User: The target is a glycerol-3-phosphate dehydrogenase C-terminal domain-containing protein from Alphaproteobacteria: ADLIAGLMRDYPFLTEAWARRLVRTYGTEARAILGPAKTAADLGRDFGASLTEAEVRWLIDHEFARAADDILWRRTKLGLRLDAEQAAALQDFIQGPRGERRESAHAG

The starting minibinder is: SPPFSFEQLMRGFDQMERYFQRQGYSDEELERDLYDQLDQEEYSPAEQRKDISAFLRQLRARRGQ

Modelled complex:
């Protein structure tokens, strides 16, 4: 089955390009990133190039991202797309309270 | 997605290279990672693949690969 089509069916707010990026980057874990979201707004802040707070949170919690560059270059290469202001906003987010790794999220 | 300007590519090349050097990646490991990304992006817009390919050529030229 086409994972991209299935994701768009279950998350109809996704554009095809967005869904394709998520599936190609994360495979079946794209659904864990999106979780119970019903709208794009449920994914939180938009950092640009379809990078949302939910995706950033997933990378912090499950792939031990600690800085914007871990996200922008290691996992996604979105650093080629984001400008300096967008990258700085991402860095500020990761360094703030919302960016702390949530150890309890893994205990359950 | 819009094409990258030359300045964006050069800034991106520098940032990416520094990041991977701090992580201990060799130039070969970086090139392999980026080729894997391009392979995963085979259905992505031609501009994105072109920009990544241009970056790989610049990396090889600067690193002697």
């Amino acid at each position: 089955a086409d994972l991209i089509a299935g994701l768009m069916r279950d998350y109809p707010f996704l554009t095809e390009a967005w869904a394709r990026r998520l599936v190609r980057t994360y495979g079946t874990e794209a659904r864990a990133i999106l979780g119970p979201a019903k709208t794009a707004a449920d994914l939180g802040r938009d950092f640009g190039a379809s990078l949302t707070e939910a995706e950033v949170r997933w990378l912090i919690d499950h792939e031990f991202a600690r800085a914007a560059d871990d996200i922008l270059w290691r996992r996604t290469k979105l650093g080629l797309r984001l400008d300096a202001e967008q990258a700085a906003a991402l860095q500020d987010f990761i360094q703030g309270p919302r960016g702390e790794r949530r150890e309890s999220a893994h205990a359950g | 997605s819009p094409p990258f300007s030359f300045e964006q590519l050069m800034r991106g090349f520098d940032q990416m290279e520094r990041y991977f050097q701090r992580q201990g990646y060799s130039d070969e490991e970086l090139e392999r990672d980026l080729y894997d990304q391009l392979d995963q992006e085979e259905y992505s817009p031609a501009e994105q693949r072109k920009d990544i390919s241009a970056f790989l050529r610049q990396l090889r030229a600067r690193r002697g690969q």

Which part of the target is the site?

Expert: It comprises helical residues Arg21, Arg24, Thr25, Asp69, Asp70, Trp73, Arg74, Leu80 and Arg81, plus loop residues Thr76, Lys77 and Leu78. All structures and binding effects here are computed predictions, not measurements.

Each design modifies the template, the best binder so far, and replaces it only by scoring above it. The first template is the starting sequence, which the model cannot place reliably on the target.

User: What does Arg11Leu/Tyr19Lys do?

Expert: It scores below the template. These substitutions move a positive charge along the binder's first helix and remove an aromatic ring. Neither version has a dependable position on the target, so contacts cannot explain the difference.

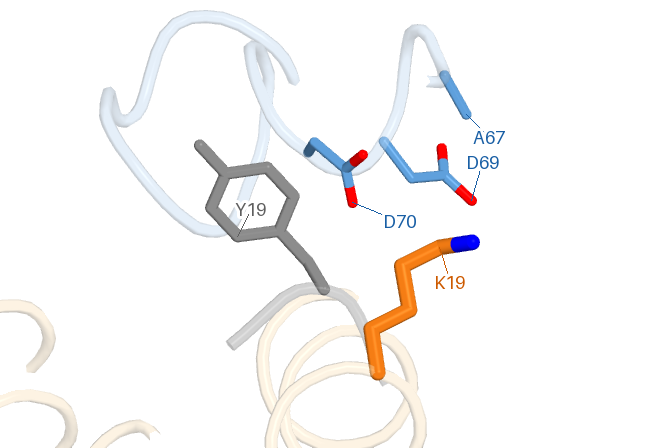
Tyr19Lys near target Ala67, Asp69 and Asp70, with the old binder laid onto the new pose, the old side chain gray, the new one orange and target residues blue. In every panel, a dashed line is a polar contact in that particular model; the text counts only contacts that most of the models share.

User: And Phe20Asn/Asp39Gly?

Expert: This is a predicted loss. The first helix trades a hydrophobic ring for a small amide, and the second gains a glycine, which generally weakens helices. The placement stays uncertain, leaving the cause open.

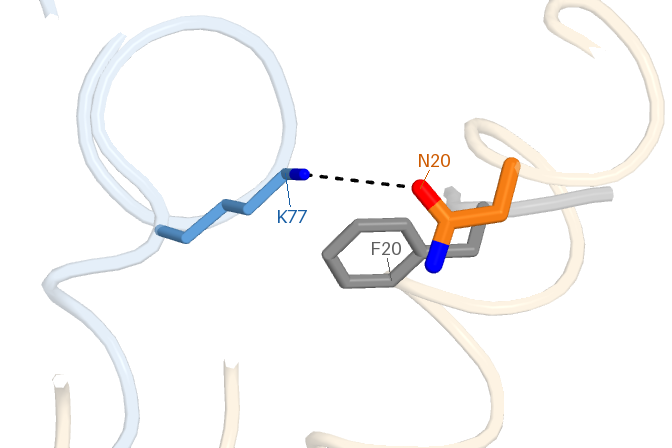
Phe20Asn near target Lys77, with the old binder laid onto the new pose.

User: How does Asp14Ser/Phe55Tyr fare?

Expert: It is predicted to bind far better and becomes the template. The binder now has a defined position, yet neither Ser14 in its first helix nor Tyr55 in its third touches the target consistently. Removing a charge or adding a hydroxyl may help indirectly, through the binder's fold, but their shares cannot be separated.

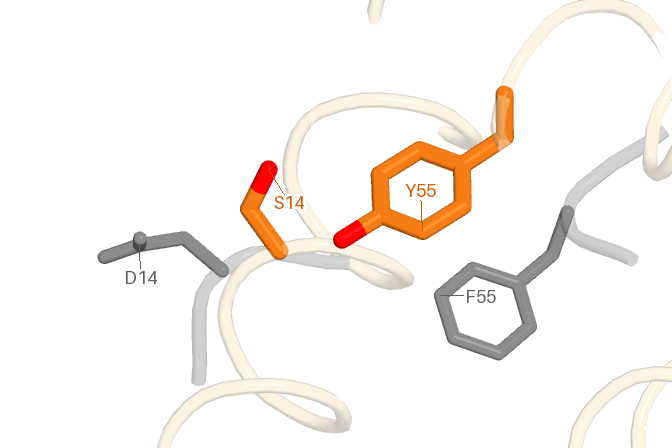
Asp14Ser and Phe55Tyr, with no target residue close enough to be drawn.

User: What about Gln37Met, in the second helix?

Expert: The predicted loss is large. Gln37 lies against target Lys77 and Leu80 and hydrogen-bonds to the Lys77 backbone. Methionine keeps the packing but cannot form that bond. In this template, the bond may be worth more than the new contacts from binder Pro2 to target Arg81 and binder Met16 to Lys77. Binder Asp36 also stops resting against Lys77.

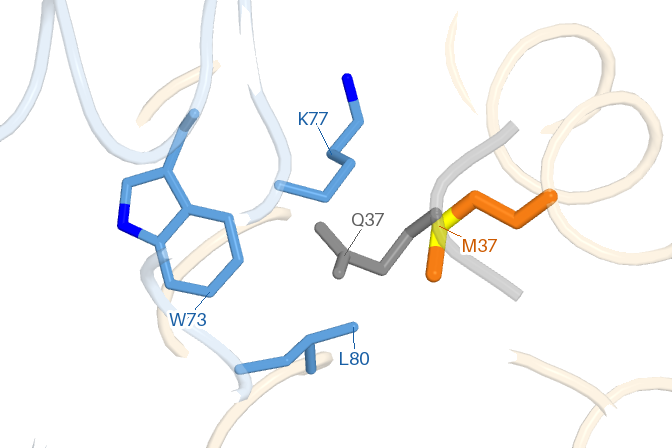
Gln37Met with target Trp73, Lys77 and Leu80.

User: What happens with Phe4Met/Tyr19Asp?

Expert: The design is far less likely to bind, by the model, and has no reliable placement. Phe4, in the binder's opening loop, covers target Leu80 and Arg81. Tyr19 lies across target Asp69, Asp70, Trp73 and Arg74, hydrogen-bonding to Asp70 and Arg74. Both rings go, and Asp19 would bring negative charge near the target's aspartates, so either substitution could be responsible.

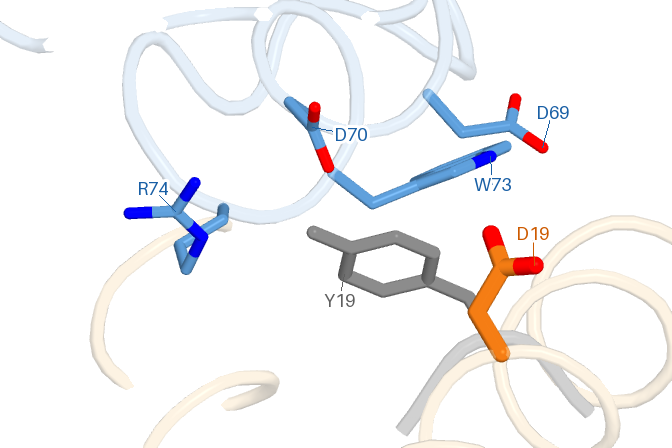
Tyr19Asp with target Asp69, Asp70, Trp73 and Arg74, the variant laid onto the earlier design's pose.

User: And Tyr19Phe/Gln40Leu?

Expert: It scores far below the template, and the model no longer settles on a binding position. Phenylalanine lacks the hydroxyl behind Tyr19's hydrogen bonds. Leucine lacks the amide through which Gln40, in the second helix, bonds to the backbone of target Thr76 and Lys77. Losing these polar links is a plausible cause, though neither substitution is isolated.

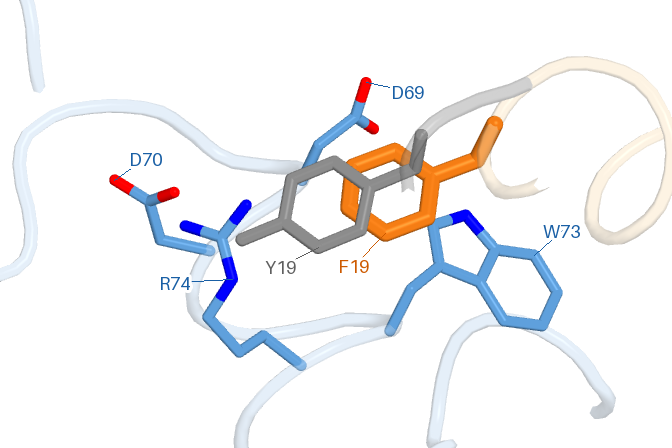
Tyr19Phe with target Asp69, Asp70, Trp73 and Arg74.

User: What is the effect of Phe4Arg/Phe20Tyr?

Expert: The pair is predicted to be very harmful, and the pose becomes uncertain. Arginine would put a positive charge where Phe4 meets target Leu80 and Arg81, probably a poor match for both. Phe20 rests against target Trp73, and its added hydroxyl could also contribute.

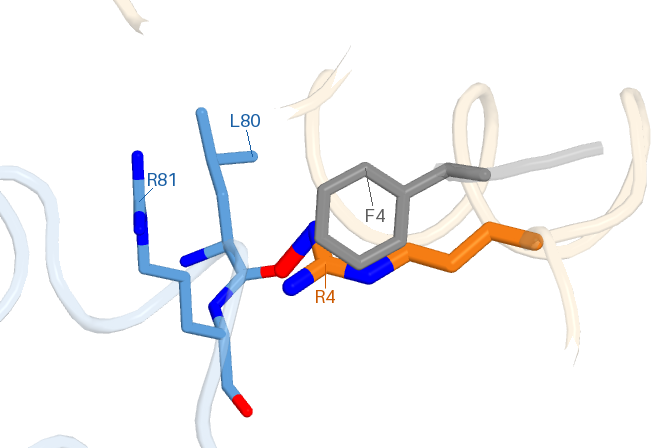
Phe4Arg with target Leu80 and Arg81.

User: How about Phe4Ile/Glu41Phe?

Expert: It is predicted to bind much worse. Ile4 still touches target Arg81 but misses Leu80. In the second helix, Glu41's salt bridge to Arg81 disappears, and Phe41 lies against target Lys77 instead. The binder shifts, and its Gln37 loses the bond to the Lys77 backbone. New packing from binder Phe13, Met16 and Leu34 apparently cannot compensate.

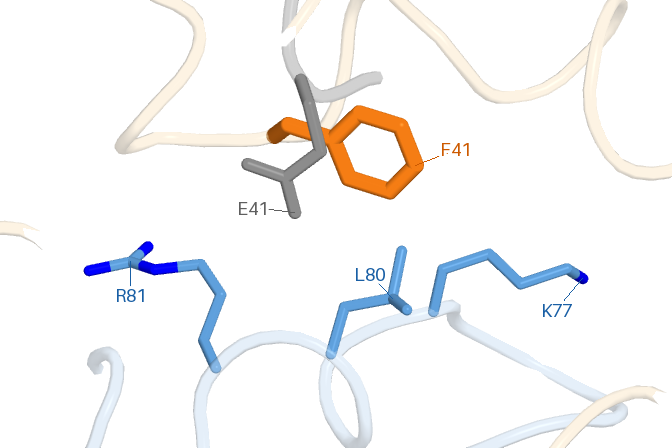
Glu41Phe with target Lys77, Leu80 and Arg81.

User: What does Phe20His do?

Expert: It brings a predicted gain and joins the template. Phe20 touches target Trp73, whereas the smaller, more polar histidine makes no lasting target contact. Binder Asp33 now lies against target Lys77 in place of Asp36, and Tyr19 loses its hydrogen bond to target Arg74. These contacts do not clearly explain the gain.

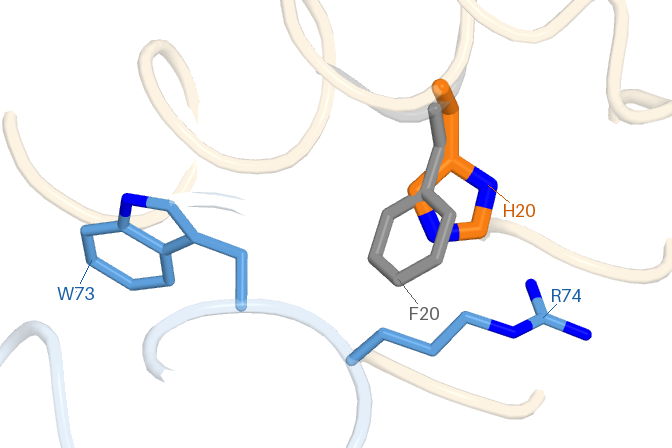
Phe20His with target Trp73 and Arg74.

User: And Tyr19Gln/Glu42Gln?

Expert: The design is less likely to bind, by the model. Gln19 keeps the hydrogen bond to target Asp70 and still meets Asp69 and Arg74, but loses Trp73. Binder Gln23 also bonds to Asp70. Loop residue 42 gives up only a glancing contact with target Arg20, so reduced hydrophobic cover at 19 seems the likelier cause.

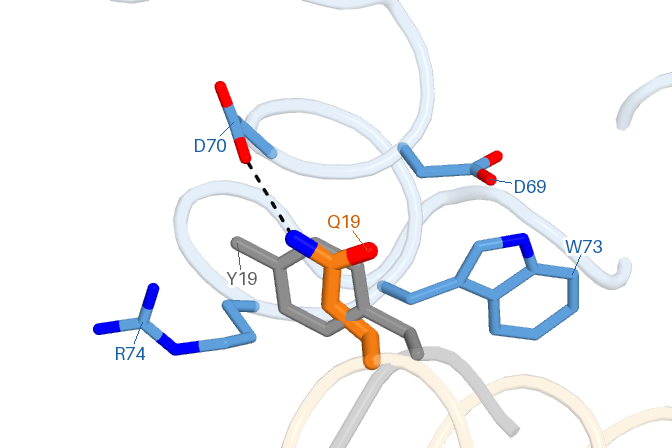
Tyr19Gln with target Asp69, Asp70, Trp73 and Arg74.

User: What comes of Glu29Phe/Glu41Asp?

Expert: A large predicted loss. Glu29, in the second helix, only grazes target Arg74, and Phe29 finds no stable partner. Asp41 keeps the salt bridge to target Arg81, but binder Gln40 loses its bonds to the Thr76 and Lys77 backbone, and Asp33 its packing against Lys77. The shorter acid may reach Arg81 at its neighbors' expense.

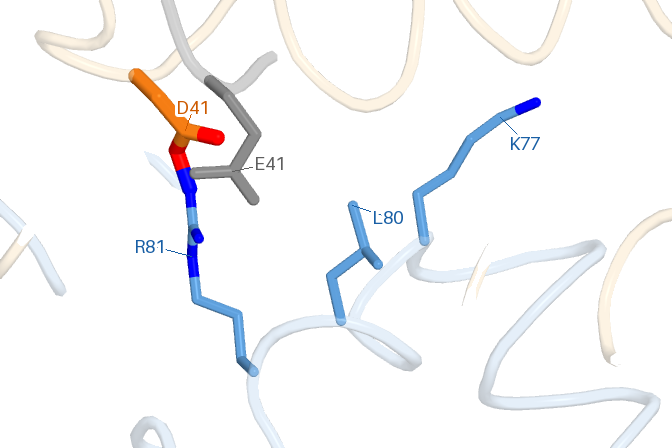
Glu41Asp with target Lys77, Leu80 and Arg81.

User: How does Met16Trp/Tyr19Glu compare?

Expert: It scores far below the template, with no trustworthy pose. Flexible Met16, in the first helix, fits against target Trp73 and Lys77, where a rigid tryptophan may be too bulky. Glu19, like Asp19 earlier, would face target Asp69 and Asp70 with the same charge. Either could be disruptive.

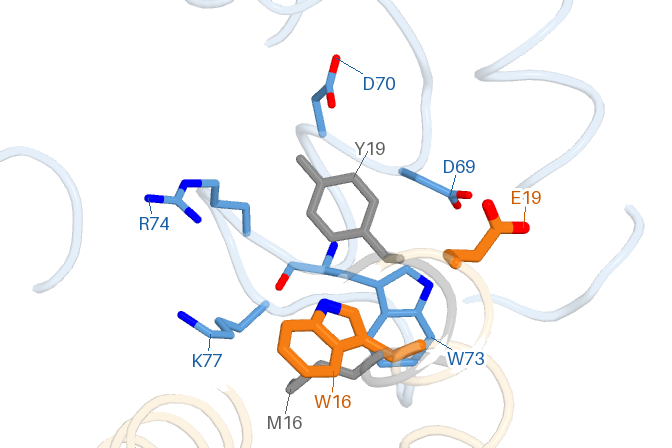
Tyr19Glu and Met16Trp with target Asp69, Asp70, Trp73, Arg74 and Lys77, the variant laid onto the earlier design's pose.

User: And Tyr19Gly?

Expert: It is predicted to be strongly harmful. Position 19 loses its hold on target Asp69, Asp70, Trp73 and Arg74, although binder His20 now touches Arg74. This single substitution suggests that the patch needs a side chain to cover it, and glycine may also loosen the helix.

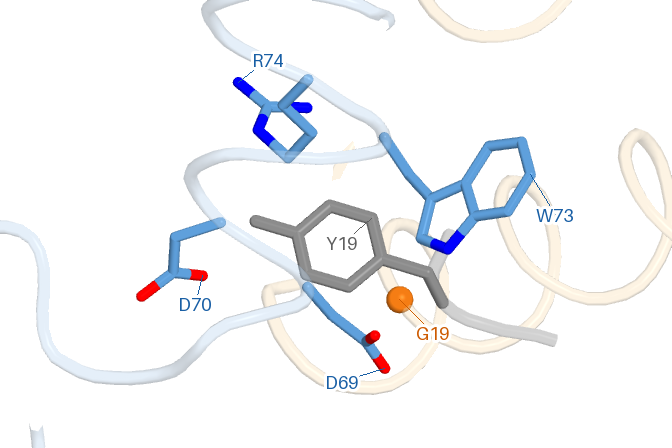
Tyr19Gly with target Asp69, Asp70, Trp73 and Arg74.

User: What about Tyr19Leu/Gln37Met?

Expert: It is predicted to bind better, and both substitutions enter the template. Leu19 still covers target Asp69, Trp73 and Arg74, while binder Gln23 takes over hydrogen bonding to Asp70. Met37 again forfeits the bond to the Lys77 backbone, but now reaches Trp73 as well as Lys77 and Leu80.

Gln37Met alone scores far below its earlier template, so context appears to matter. Leu19 and Met37 may enclose Trp73 together, though His20 is also new since then, and neither substitution can take sole credit.

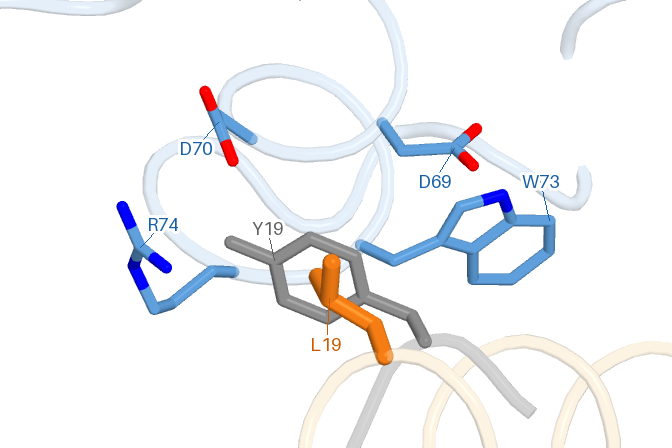
Tyr19Leu with target Asp69, Asp70, Trp73 and Arg74.

User: What does Pro3Gln do, in the opening loop?

Expert: It makes the design much less likely to bind, by the model. Pro3 only brushes target Arg81, and glutamine adds a hydrogen bond to it. However, binder Glu41 loses its packing against Arg81, and Met37 loses target Trp73. Proline's stiffness may help hold the interface in a shape that is worth more than the added bond.

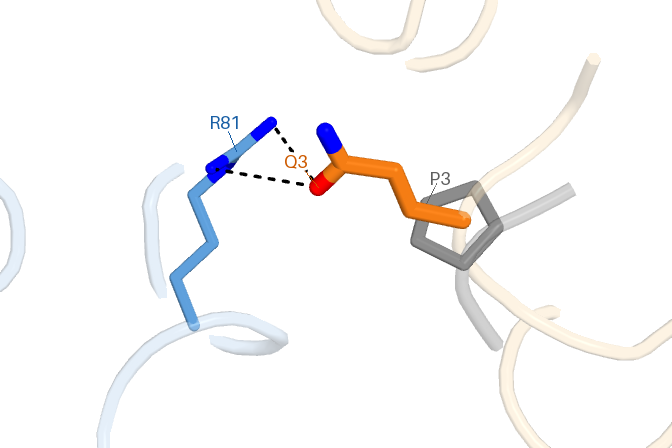
Pro3Gln with target Arg81.

User: And Gln15Glu/Asp33Gln?

Expert: The predicted loss is severe, and the binder's placement becomes unreliable. Gln15, in the first helix, leans on target Trp73, where a charge may be unwelcome. Asp33, in the second, forms a salt bridge with target Lys77 that neutral glutamine cannot keep. The two effects cannot be told apart.

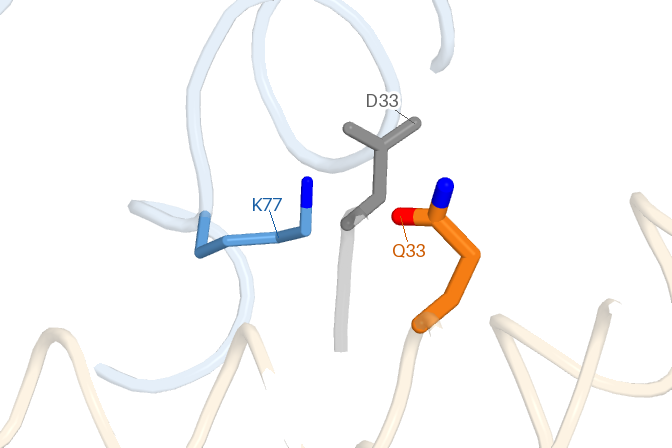
Asp33Gln with target Lys77.

User: How does Phe4Leu/Gln40Trp fare?

Expert: It is predicted to bind far worse. Leu4 retains contact with target Leu80 and Arg81. Trp40 spreads against target Arg21, Arg24 and Lys77, but gives up glutamine's bonds to the Thr76 and Lys77 backbone. Binder Asp36 also loses its salt bridge and backbone bond with Arg24, and Gln23 its bond to target Asp70. This hints that bulk at 40 displaces useful polar contacts, though Leu4 may contribute.

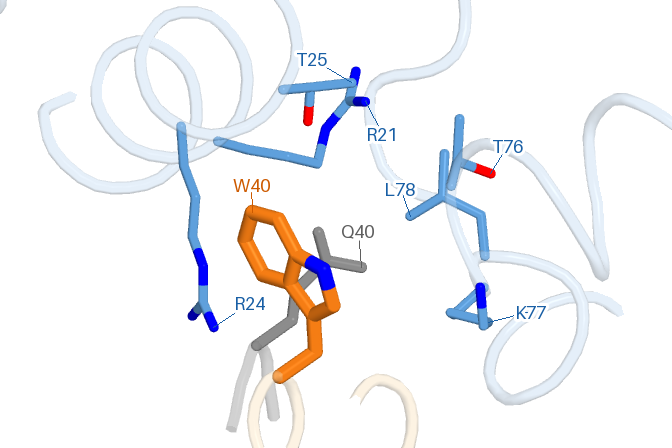
Gln40Trp with target Arg21, Arg24, Thr25, Thr76, Lys77 and Leu78.

User: What about Asp39Arg/Glu41Asp?

Expert: It scores below the template. Asp39's salt bridge with target Arg24 gives way to two positive charges close together. Asp41 still pairs with target Arg81 but no longer lies along it, and binder Asp36 loses its salt bridges to Arg24 and Lys77. Either substitution could be disturbing the second helix's charge pairing.

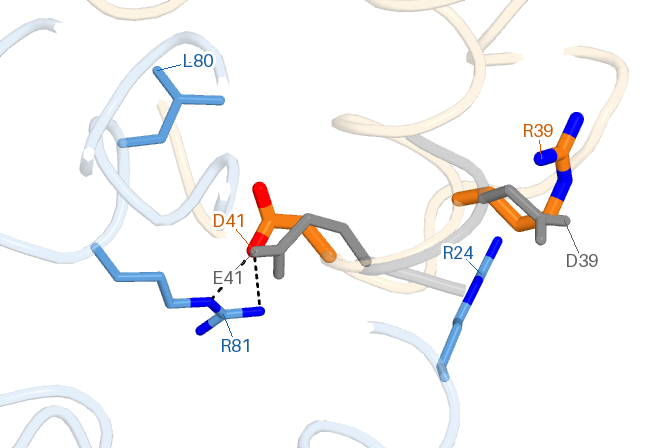
Glu41Asp and Asp39Arg with target Arg24, Leu80 and Arg81.

User: And Glu41Asp by itself?

Expert: It is a large predicted loss. The salt bridge to target Arg81 again survives without the packing. Binder Asp36 loses its links to target Arg24, and Met16 its contact with Lys77. Glutamate's extra carbon probably lets it reach Arg81 without pulling other contacts apart. The predicted loss is smaller with Arg39 present, which the contacts do not explain, so that design's decline cannot be pinned on Arg39.

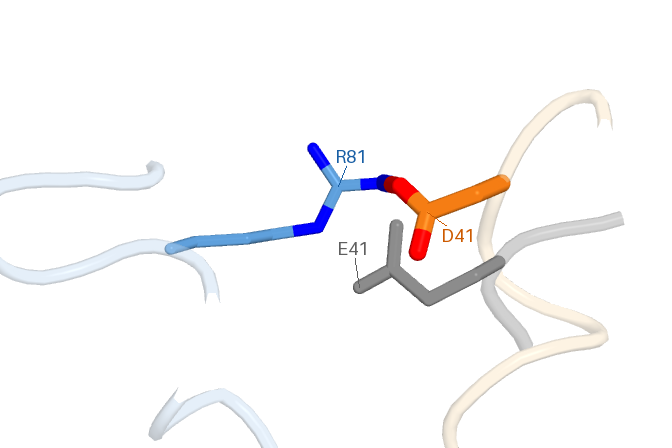
Glu41Asp with target Arg81.

User: Which design is best overall?

Expert: The one carrying Asp14Ser/Tyr19Leu/Phe20His/Gln37Met/Phe55Tyr. It is predicted to bind far better than the start, with a confidently modelled interface.

Its sequence is: SPPFSFEQLMRGFSQMERLHQRQGYSDEELERDLYDMLDQEEYSPAEQRKDISAYLRQLRARRGQ

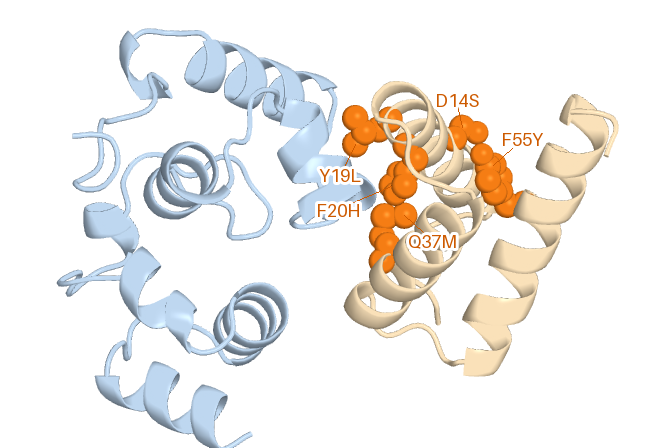
The final complex, with the target pale blue, the binder pale orange and side chains that differ from the start as orange spheres.

User: What does this target want from a binder?

Expert: The predictions favor uncharged packing around target Trp73, supplied by binder Gln15, Met16, Leu19 and Met37, with Phe4 covering target Leu80 and Arg81. Position 19 suits a substantial hydrophobic side chain, and methionine at 37 is favored only in the design with Leu19 and His20.

Polar partners surround this patch. Binder Arg22 and Gln23 meet target Asp69 and Asp70, while binder Tyr25 rests against Arg74. Along the binder's second helix, Asp33 and Asp36 pair with target Lys77, Asp36 and Asp39 with Arg24, and Glu41 with Arg81. Gln40 offers an amide to the backbone of the target's Thr76 and Lys77.

The clearest things to avoid, according to single substitutions, are glycine at 19, a shorter acid at 41 and glutamine in place of Pro3. Paired substitutions argue more tentatively against charges at 19, replacing Phe4 or Gln40, enlarging Met16 and neutralizing Asp33. Throughout, the predictions favor keeping the surrounding contacts intact over adding one at their expense.